Editing a nanobody against a protein-tyrosine-phosphatase

A glycine, with no side chain to cover its backbone, lies in a helix at the site where a nanobody meets its target, a protein-tyrosine-phosphatase. All structures and binding effects here are computer predictions, not measurements.

Target sequence: MLQLCKITDALLIGNARSACSDELIGREGVTLCVNVSKQQPFPSARVGTLRVPVYDDPNENLYKYFDRCADAVQDEAGRGGRTVVYCKNGRSRSATVCVAYLMKHRSLSLTDAFQEGGTVVQ

Starting nanobody: QVQLVESGGGLVQPGGSLRLSCVASGFTIRTVVMNWFRQAPGKEREFVAGVIVRNGGTYYADSVKGRFTVSRDDAKNTVYLQMNSLKPEDTGVYYCKRIFAGQGSELWGQGTQVTVSS

Predicted complex (target, then binder):
């Protein structure tokens, strides 16, 4: 099933199939796509884009992208926009970026950010 | 006061066209997403089309792609829905909706009736 899971009013998480549904991202009012993958596409709609070019590999270093991604999400929220963060399956890499945002801009502990991030394990 | 007012609905034959307008008051549309939804009697509101006003990016439900076009006029603080090749299944009340994340509230217009009938 295609779906985008709400983490905050301004931040959604999903898999690439859901994030590339123009109908779904339009319905949810998405204005920025943060694509945490090397190969997954962006939607056809003219939304803001940010690629985090990492493989689906536990050895990938996401740390160097956290500040840029978290700031992009916060800046978009500040102008009333809504961001989706996604990777192929909508699990560990996209969830990790969302946790980084919550810790940096929502002042949450790691434990609380992980709980609010609502990791989609499906 | 903050409100959205739709207009332009009416009765048309299948294959006909209508242009809906949504005039916003009390805020500028330039910083928001403006969506169109529709509702047939007894059904839930369903997404039709939308625009990211600041950059003109548009979205469409699969059922209306190629037939409907959303646009805006920033000077008039207005969003439009051009509906072509109308079908009976397009019948319903059409609402515009503002999405402005971080505010916590949805803003809907009062709706305008579109009836597509022989």
């Amino acid at each position: 099933m295609l779906q985008l899971c709400k983490i905050t009013d301004a931040l959604l998480i999903g898999n690439a199939r859901s994030a590339c549904s123009d109908e779904l991202i339009g319905r949810e009012g998405v204005t920025l796509c943060v694509n945490v993958s090397k190969q997954q596409p962006f939607p056809s709609a003219r939304v803001g884009t940010l690629r985090v070019p990492v493989y689906d590999d536990p050895n990938e270093n996401l740390y160097k992208y956290f500040d840029r991604c978290a700031d992009a999400v916060q800046d978009e929220a500040g102008r009333g926009g809504r961001t989706v963060v996604y990777c192929k399956n909508g699990r560990s890499r996209s969830a990790t970026v969302c946790v980084a945002y919550l810790m940096k801009h929502r002042s949450l502990s790691l434990t609380d950010a992980f709980q609010e991030g609502g990791t989609v394990v499906q | 006061q903050v409100q959205l007012v739709e207009s332009g609905g009416g009765l048309v034959q299948p294959g006909g066209s209508l242009r809906l307008s949504c005039v916003a008051s009390g805020f500028t549309i330039r910083t928001v997403v403006m969506n169109w939804f529709r509702q047939a009697p007894g059904k839930e509101r369903e997404f039709v089309a939308g625009v990211i006003v600041r950059n003109g990016g548009t979205y469409y439900a699969d059922s209306v792609k190629g037939r409907f076009t959303v646009s805006r006029d920033d000077a008039k603080n207005t969003v439009y829905l051009q509906m072509n090749s109308l079908k009976p299944e397009d019948t319903g009340v059409y609402y515009c909706k503002r999405i402005f994340a971080g505010q916590g509230s949805e803003l809907w217009g009062q709706g305008t009736q579109v009836t597509v009938s022989s």

That glycine is the target's G26, and the site extends to nearby loops and a second helix carrying E76 and R79. Numbering is sequential along each chain, not by antibody convention. Every edit is made in the nanobody, and each design is compared with the parent sequence, the best so far.

What does A101G do in CDR3, where alanine rests on target A10 and R82 and shares a backbone hydrogen bond with G80? The edit is predicted to be tolerated, with no real change, and is not kept. Glycine loses the packing but retains the bond, suggesting that the backbone matters more here than the methyl group.

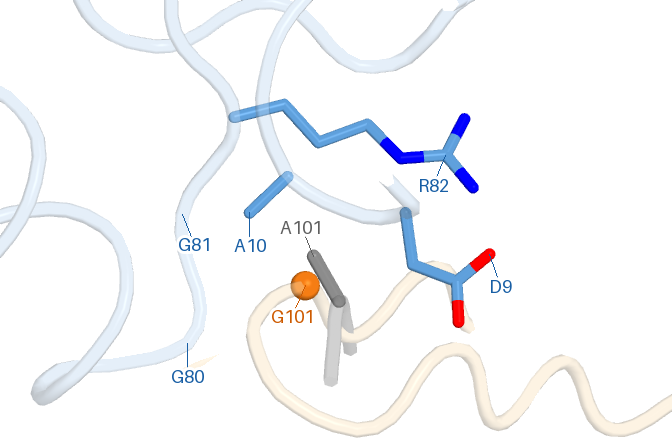
A101G near target A10, G80 and R82, with the old side chain gray, the new one orange and the target blue. Only one of the repeated predictions is pictured each time, with dashes for its possible hydrogen bonds; the text follows the consensus of the predictions, so the two can differ.

What about N35R, replacing a CDR1 asparagine that hydrogen-bonds to the backbone of target G26? It is predicted to be severely damaging, and no reliable binding arrangement emerges. A long, charged arginine probably cannot fit where a short amide meets the helix.

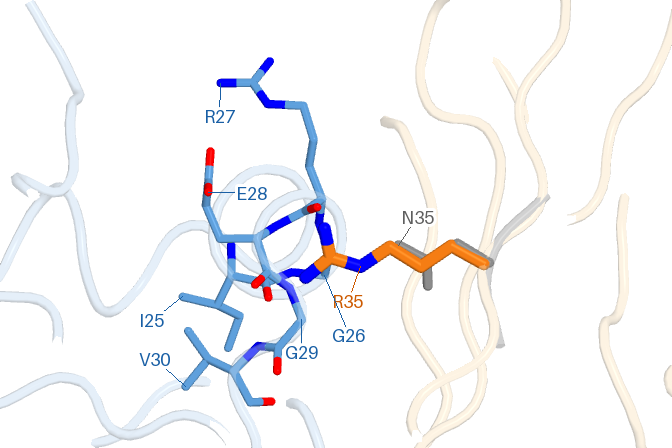
N35R overlaid on the parent pose, near target G26 and R27.

How do N35L, R54Y and F100Y fare together? N35 bonds to target G26, R54 in CDR2 forms a salt bridge with target E76, and F100 in CDR3 lies against target R79 and G80. The combination is computed to be highly unfavorable, leaving the pose uncertain. Losing both a hydrogen bond and a charge pair could explain this, though no edit is isolated.

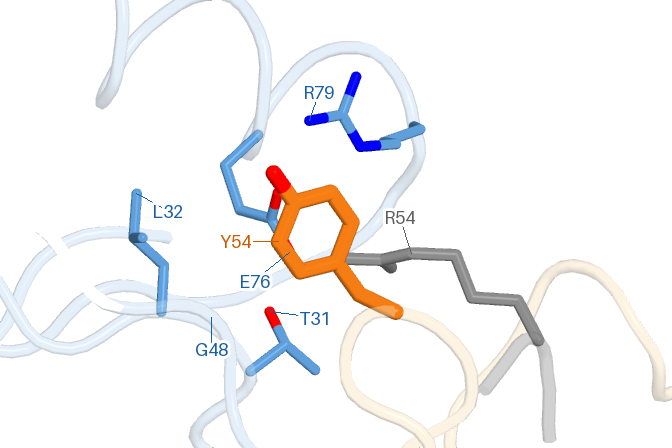
R54Y overlaid on the parent pose, near target E76 and R79.

What follows from Y59H in CDR2, where tyrosine covers target I25, G26 and A45 and bonds to the V30 backbone? The edit is predicted to be advantageous and enters the parent sequence. Histidine stays against I25 and G26 and bonds to the target's D22 backbone instead, while the nanobody's I99 loses its packing on target G29. The smaller polar ring may sit more comfortably along the helix.

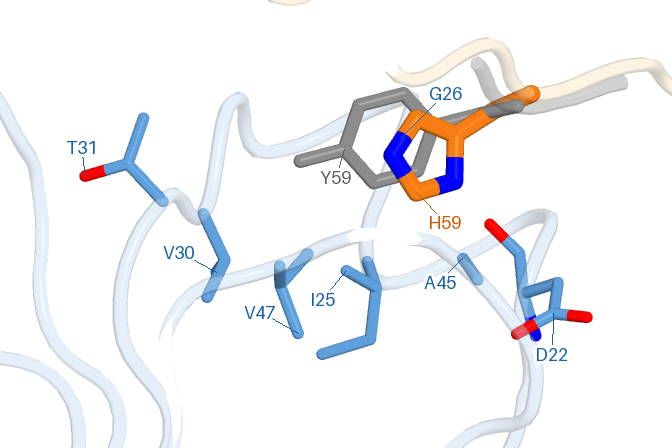
Y59H near target D22, I25 and G26.

What happens with N35G, I52T and G102K? N35 bonds to target G26, I52 in CDR2 leans on target T31, and G102 in CDR3 bonds through its backbone to target D9. Prediction marks this design as very damaging, with no dependable pose. Removing the amide, shrinking the isoleucine or constraining the glycine's flexible backbone could each contribute.

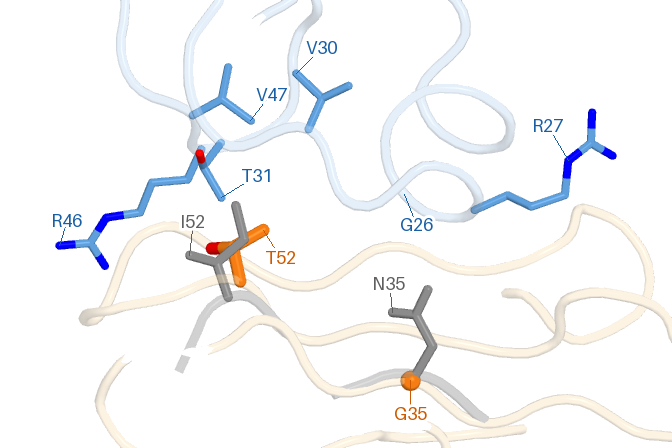
I52T and N35G overlaid on the parent pose, near target G26 and T31.

Consider T31P in CDR1, G57N in CDR2 and I99L in CDR3: what changes when these residues, which only graze target R79, R46 and the R27–G29 stretch respectively, are replaced? The result is computed to be unfavorable. N57 bonds to the target's R46 backbone, L99 meets target R82, and P31 makes no lasting contact. However, the nanobody shifts, losing its N35 bond to target G26 and its F37 contact with target R27. That weakened hold on the helix may outweigh the gains.

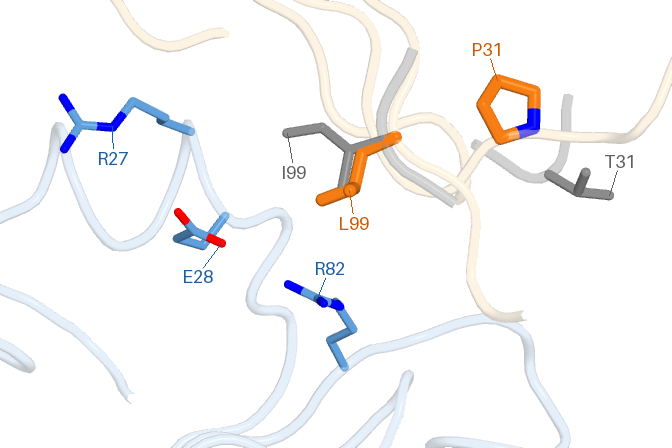
I99L and T31P near target R27, E28 and R82, with the old binder overlaid on the new pose.

What does G57L do alone, where glycine just brushes target R46? It is predicted to be damaging. Leucine packs against R46, but the nanobody's N55 loses a backbone bond to that residue, and H59 lets go of target D22 and I25. The added contact seems to come at its neighbors' expense.

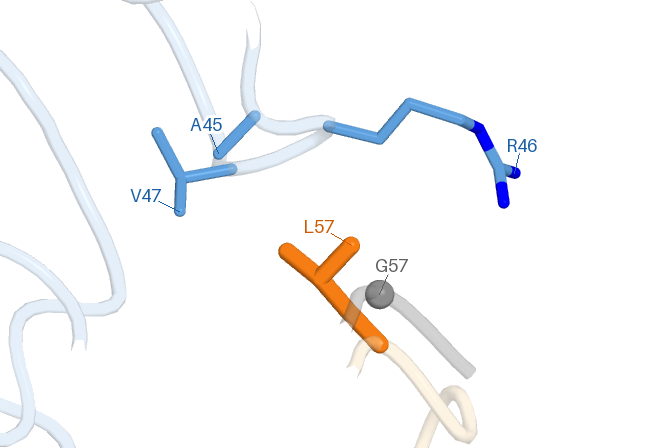
G57L near target A45, R46 and V47.

How does a design with V33H, H59N and G104L compare? V33 in CDR1 sits on target G29, H59 engages target D22, I25 and G26, and G104 in CDR3 skims target D9. The computed effect is strongly unfavorable, and no convincing complex forms. Histidine may crowd the close approach to G29, but the other edits could be equally responsible.

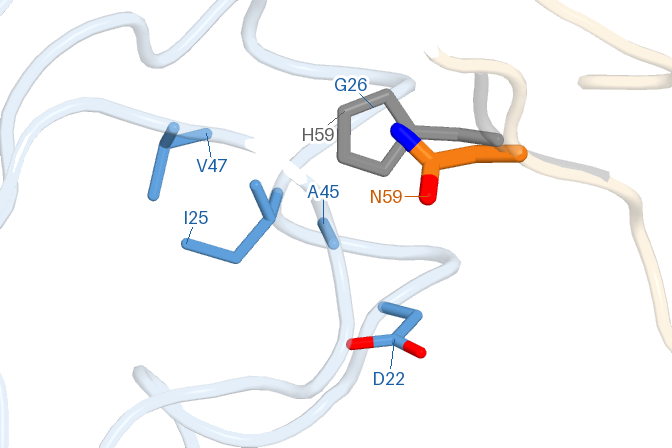
H59N near target D22, I25 and G26.

What comes of N35S, R54N and N55Y, at residues that bond to target G26, pair with target E76 and bond to the target's R46 backbone, respectively? Together they are predicted to be severely damaging, with no trustworthy pose. Three polar attachments are altered at once, plausibly leaving too little to orient the nanobody.

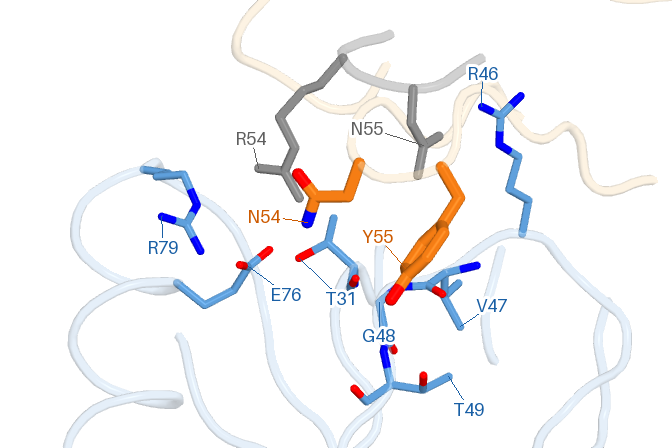
N55Y and R54N overlaid on the parent pose, near target R46 and E76.

And G57S, A101G and S105G? G57 lightly meets target R46, A101 touches target A10 and bonds to G80, and S105 in CDR3 has no stable contact. This set is computed to be favorable, and all three edits join the parent sequence. S57 packs on target R46 and bonds to its backbone, G101 keeps the G80 bond, and G105 grazes target D9. Elsewhere, I99 settles onto target E28 and G29, while H59 trades target D22 and I25 for A45. The serine's bond and a more flexible CDR3 may both help.

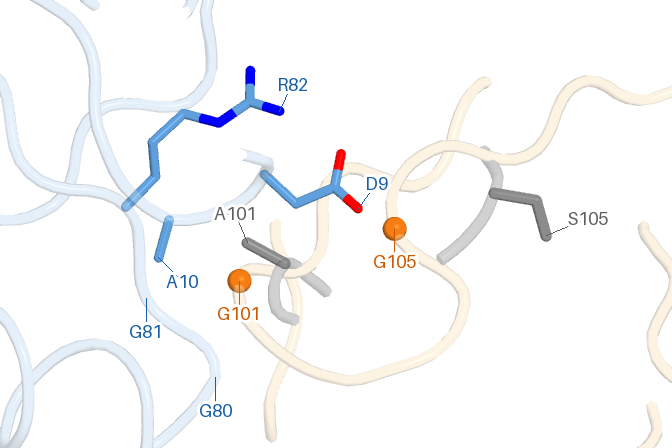
A101G and S105G near target D9, A10 and G80.

What is the effect of I52Y, I99V and G105S, given that I52 rests on target T31, I99 on target E28, G29 and R82, and G105 barely reaches target D9? They are predicted to be very damaging, and the nanobody's placement becomes uncertain. Enlarging one packed side chain while shortening another may spoil the fit.

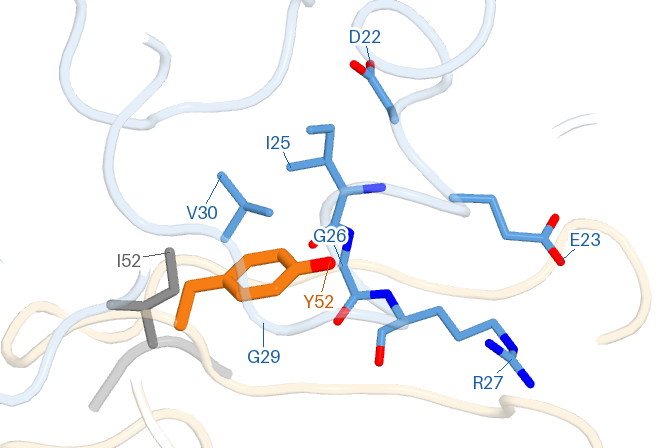
I52Y overlaid on the parent pose, near target G26, G29 and V30.

How does I99V behave by itself, changing the isoleucine that spans target E28, G29 and R82? Removing this one carbon is computed to be highly unfavorable. Valine holds only G29. The nanobody's G101 also loses its bond to target G80, and E106 its salt bridge with target R82. Isoleucine apparently braces the rest of CDR3, and this edit could account for the previous design's result.

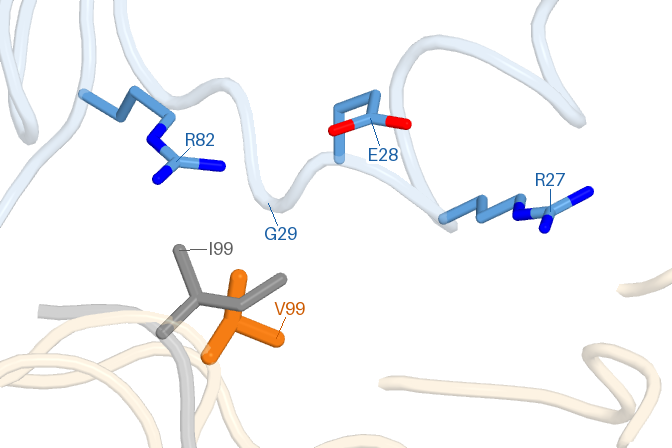
I99V near target E28, G29 and R82.

What about V33F, S57N and G105R? V33 contacts target G29, S57 bonds to target R46, and G105 lies at the fringe of target D9. The predicted effect is severely damaging, with no pose that can be relied on. Phenylalanine may be too large against G29, as histidine may have been, but neither was tested alone.

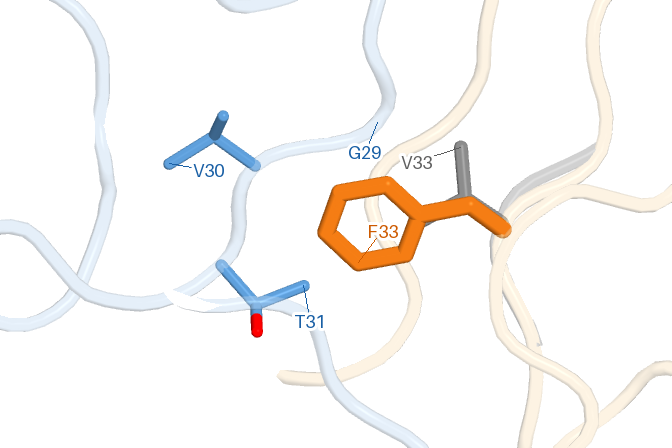
V33F overlaid on the parent pose, near target G29, V30 and T31.

What does R30S change, at a CDR1 residue with no persistent target contact? It is predicted to be tolerated, leaving the design about level, and the parent sequence stands. Serine makes no steady contact either, so this position probably lies outside the interface.

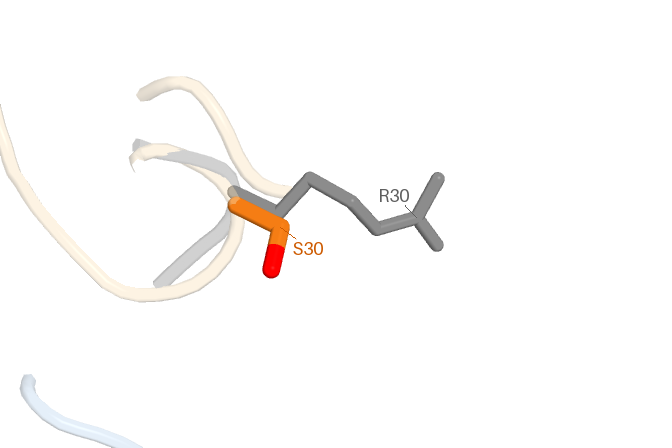
R30S, with no target residue near enough to draw.

Where do I52N, F100N and G105S lead, when I52 packs against target T31, F100 against target G80, and G105 skims target D9? The trio is computed to be unfavorable. N52 still meets T31, while N100 and S105 only brush G80 and D9. Despite new bonds from R54 and G102 to the target backbone, I99 slips off target E28 and G29, a possible cause of the decline.

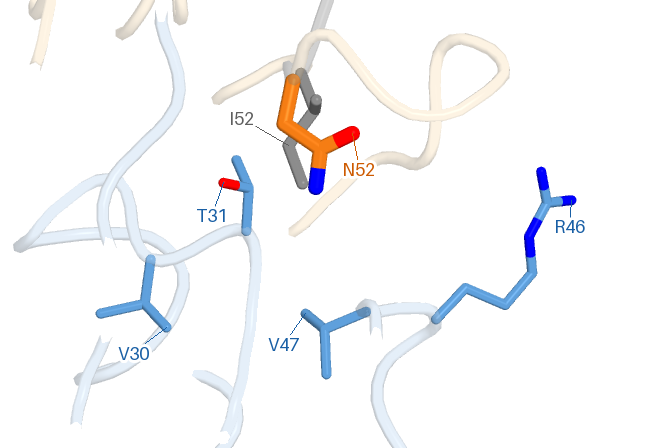
I52N near target T31 and V47.

How do R30S, S57W and F100N perform? R30 has no steady partner, S57 bonds to and packs on target R46, and F100 rests on target G80. They are predicted to be advantageous and are all carried forward. W57 spreads across target D22, G26, A45 and R46, while N100 touches the target only lightly and S30 stays clear. N55, H59 and G101 gain bonds to the backbones of target R46, G26 and A10, respectively. The broad indole ring is a plausible source of the gain, though its effect is not separated from that of F100N.

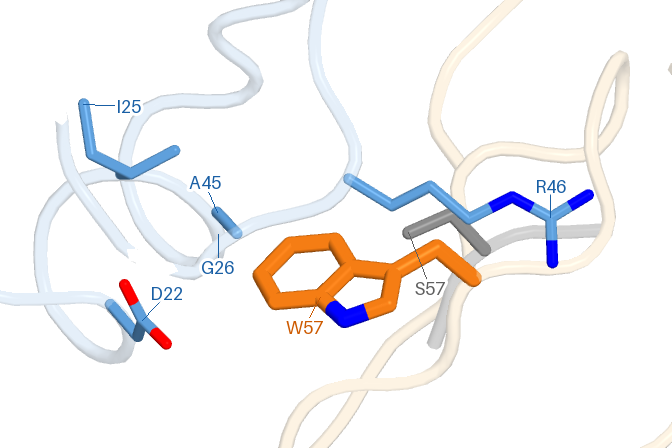
S57W near target D22, G26, A45 and R46.

What results from W57T, H59Y and G101L? W57 covers that patch of target helix and loop, H59 bonds to target G26, and G101 makes backbone bonds with target A10, G80 and G81. The design is computed to be strongly unfavorable. T57 engages only R46, Y59 packs without bonding to G26, and L101 adds packing but keeps only the G80 bond. I99 also leaves target E28 and R82. The new packing seems a poor exchange for the lost coverage and backbone bonds.

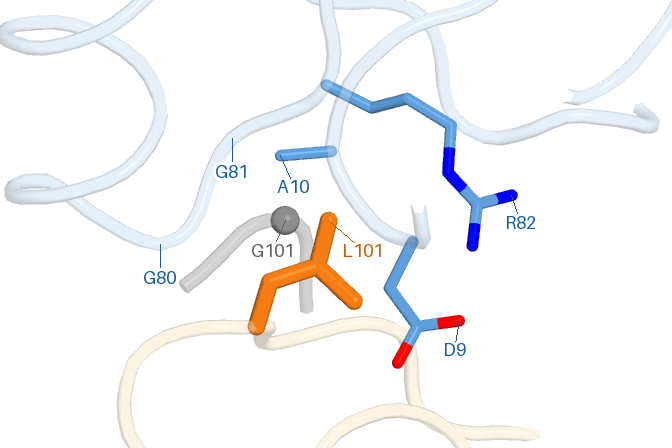
G101L near target A10, G80, G81 and R82.

What do I52R, R54K and E106Q do? I52 touches target T31, R54 pairs with target E76 and lies against R79, and E106 in CDR3 forms salt bridges with target K6 and R82. The prediction is that they are damaging. R52 still reaches T31, but K54 has no lasting contact, Q106 loses both bridges, and N55 loses its bonds to target R46. The missing charge pairs probably contribute, and lysine does not reproduce arginine's contacts here despite sharing its charge.

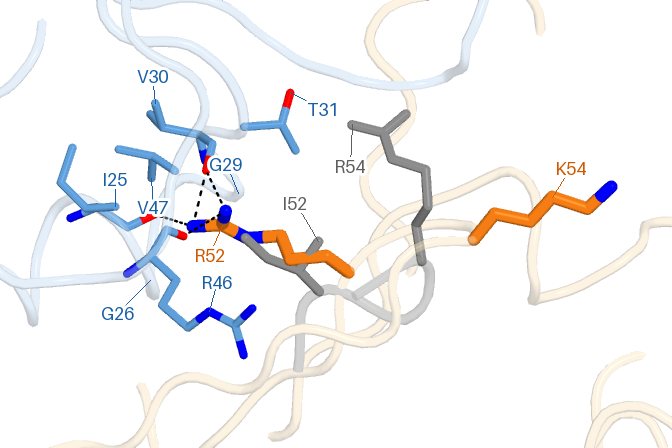
I52R and R54K near target T31, R46 and V47.

The best design overall carries R30S, G57W, Y59H, F100N, A101G and S105G. It has a confidently modelled interface and is predicted to bind far better than the starting nanobody.

Final nanobody: QVQLVESGGGLVQPGGSLRLSCVASGFTISTVVMNWFRQAPGKEREFVAGVIVRNGWTHYADSVKGRFTVSRDDAKNTVYLQMNSLKPEDTGVYYCKRINGGQGGELWGQGTQVTVSS

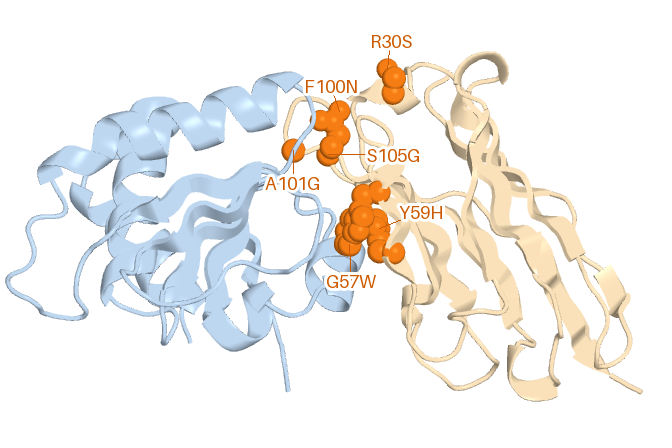
The final complex, with the target pale blue, the nanobody pale orange and the changed side chains as orange spheres.

The predictions favor a binder that hydrogen-bonds to this target's exposed backbone and packs closely around those bonds. At the target's G26 helix, that means asparagine at nanobody position 35 and histidine at 59, with framework F37 and F47 against target R27. Every design that changed N35 fared much worse. Tryptophan at 57 links the helix to the target's R46 loop, which N55 also holds. In CDR3, isoleucine at 99 spans target E28, G29 and R82, while glycine at 101 bonds to the target's A10, G80 and G81. At the edges, the nanobody's R54 and E106 supply opposite charges for target E76 and for K6 and R82.

The clearest edits to avoid are arginine at 35, valine at 99 and leucine at 57, each computed to be unfavorable alone. Evidence from combined edits also argues, less firmly, for keeping V33 small, I52 aliphatic and the salt bridges intact. Position 30 appears free to vary.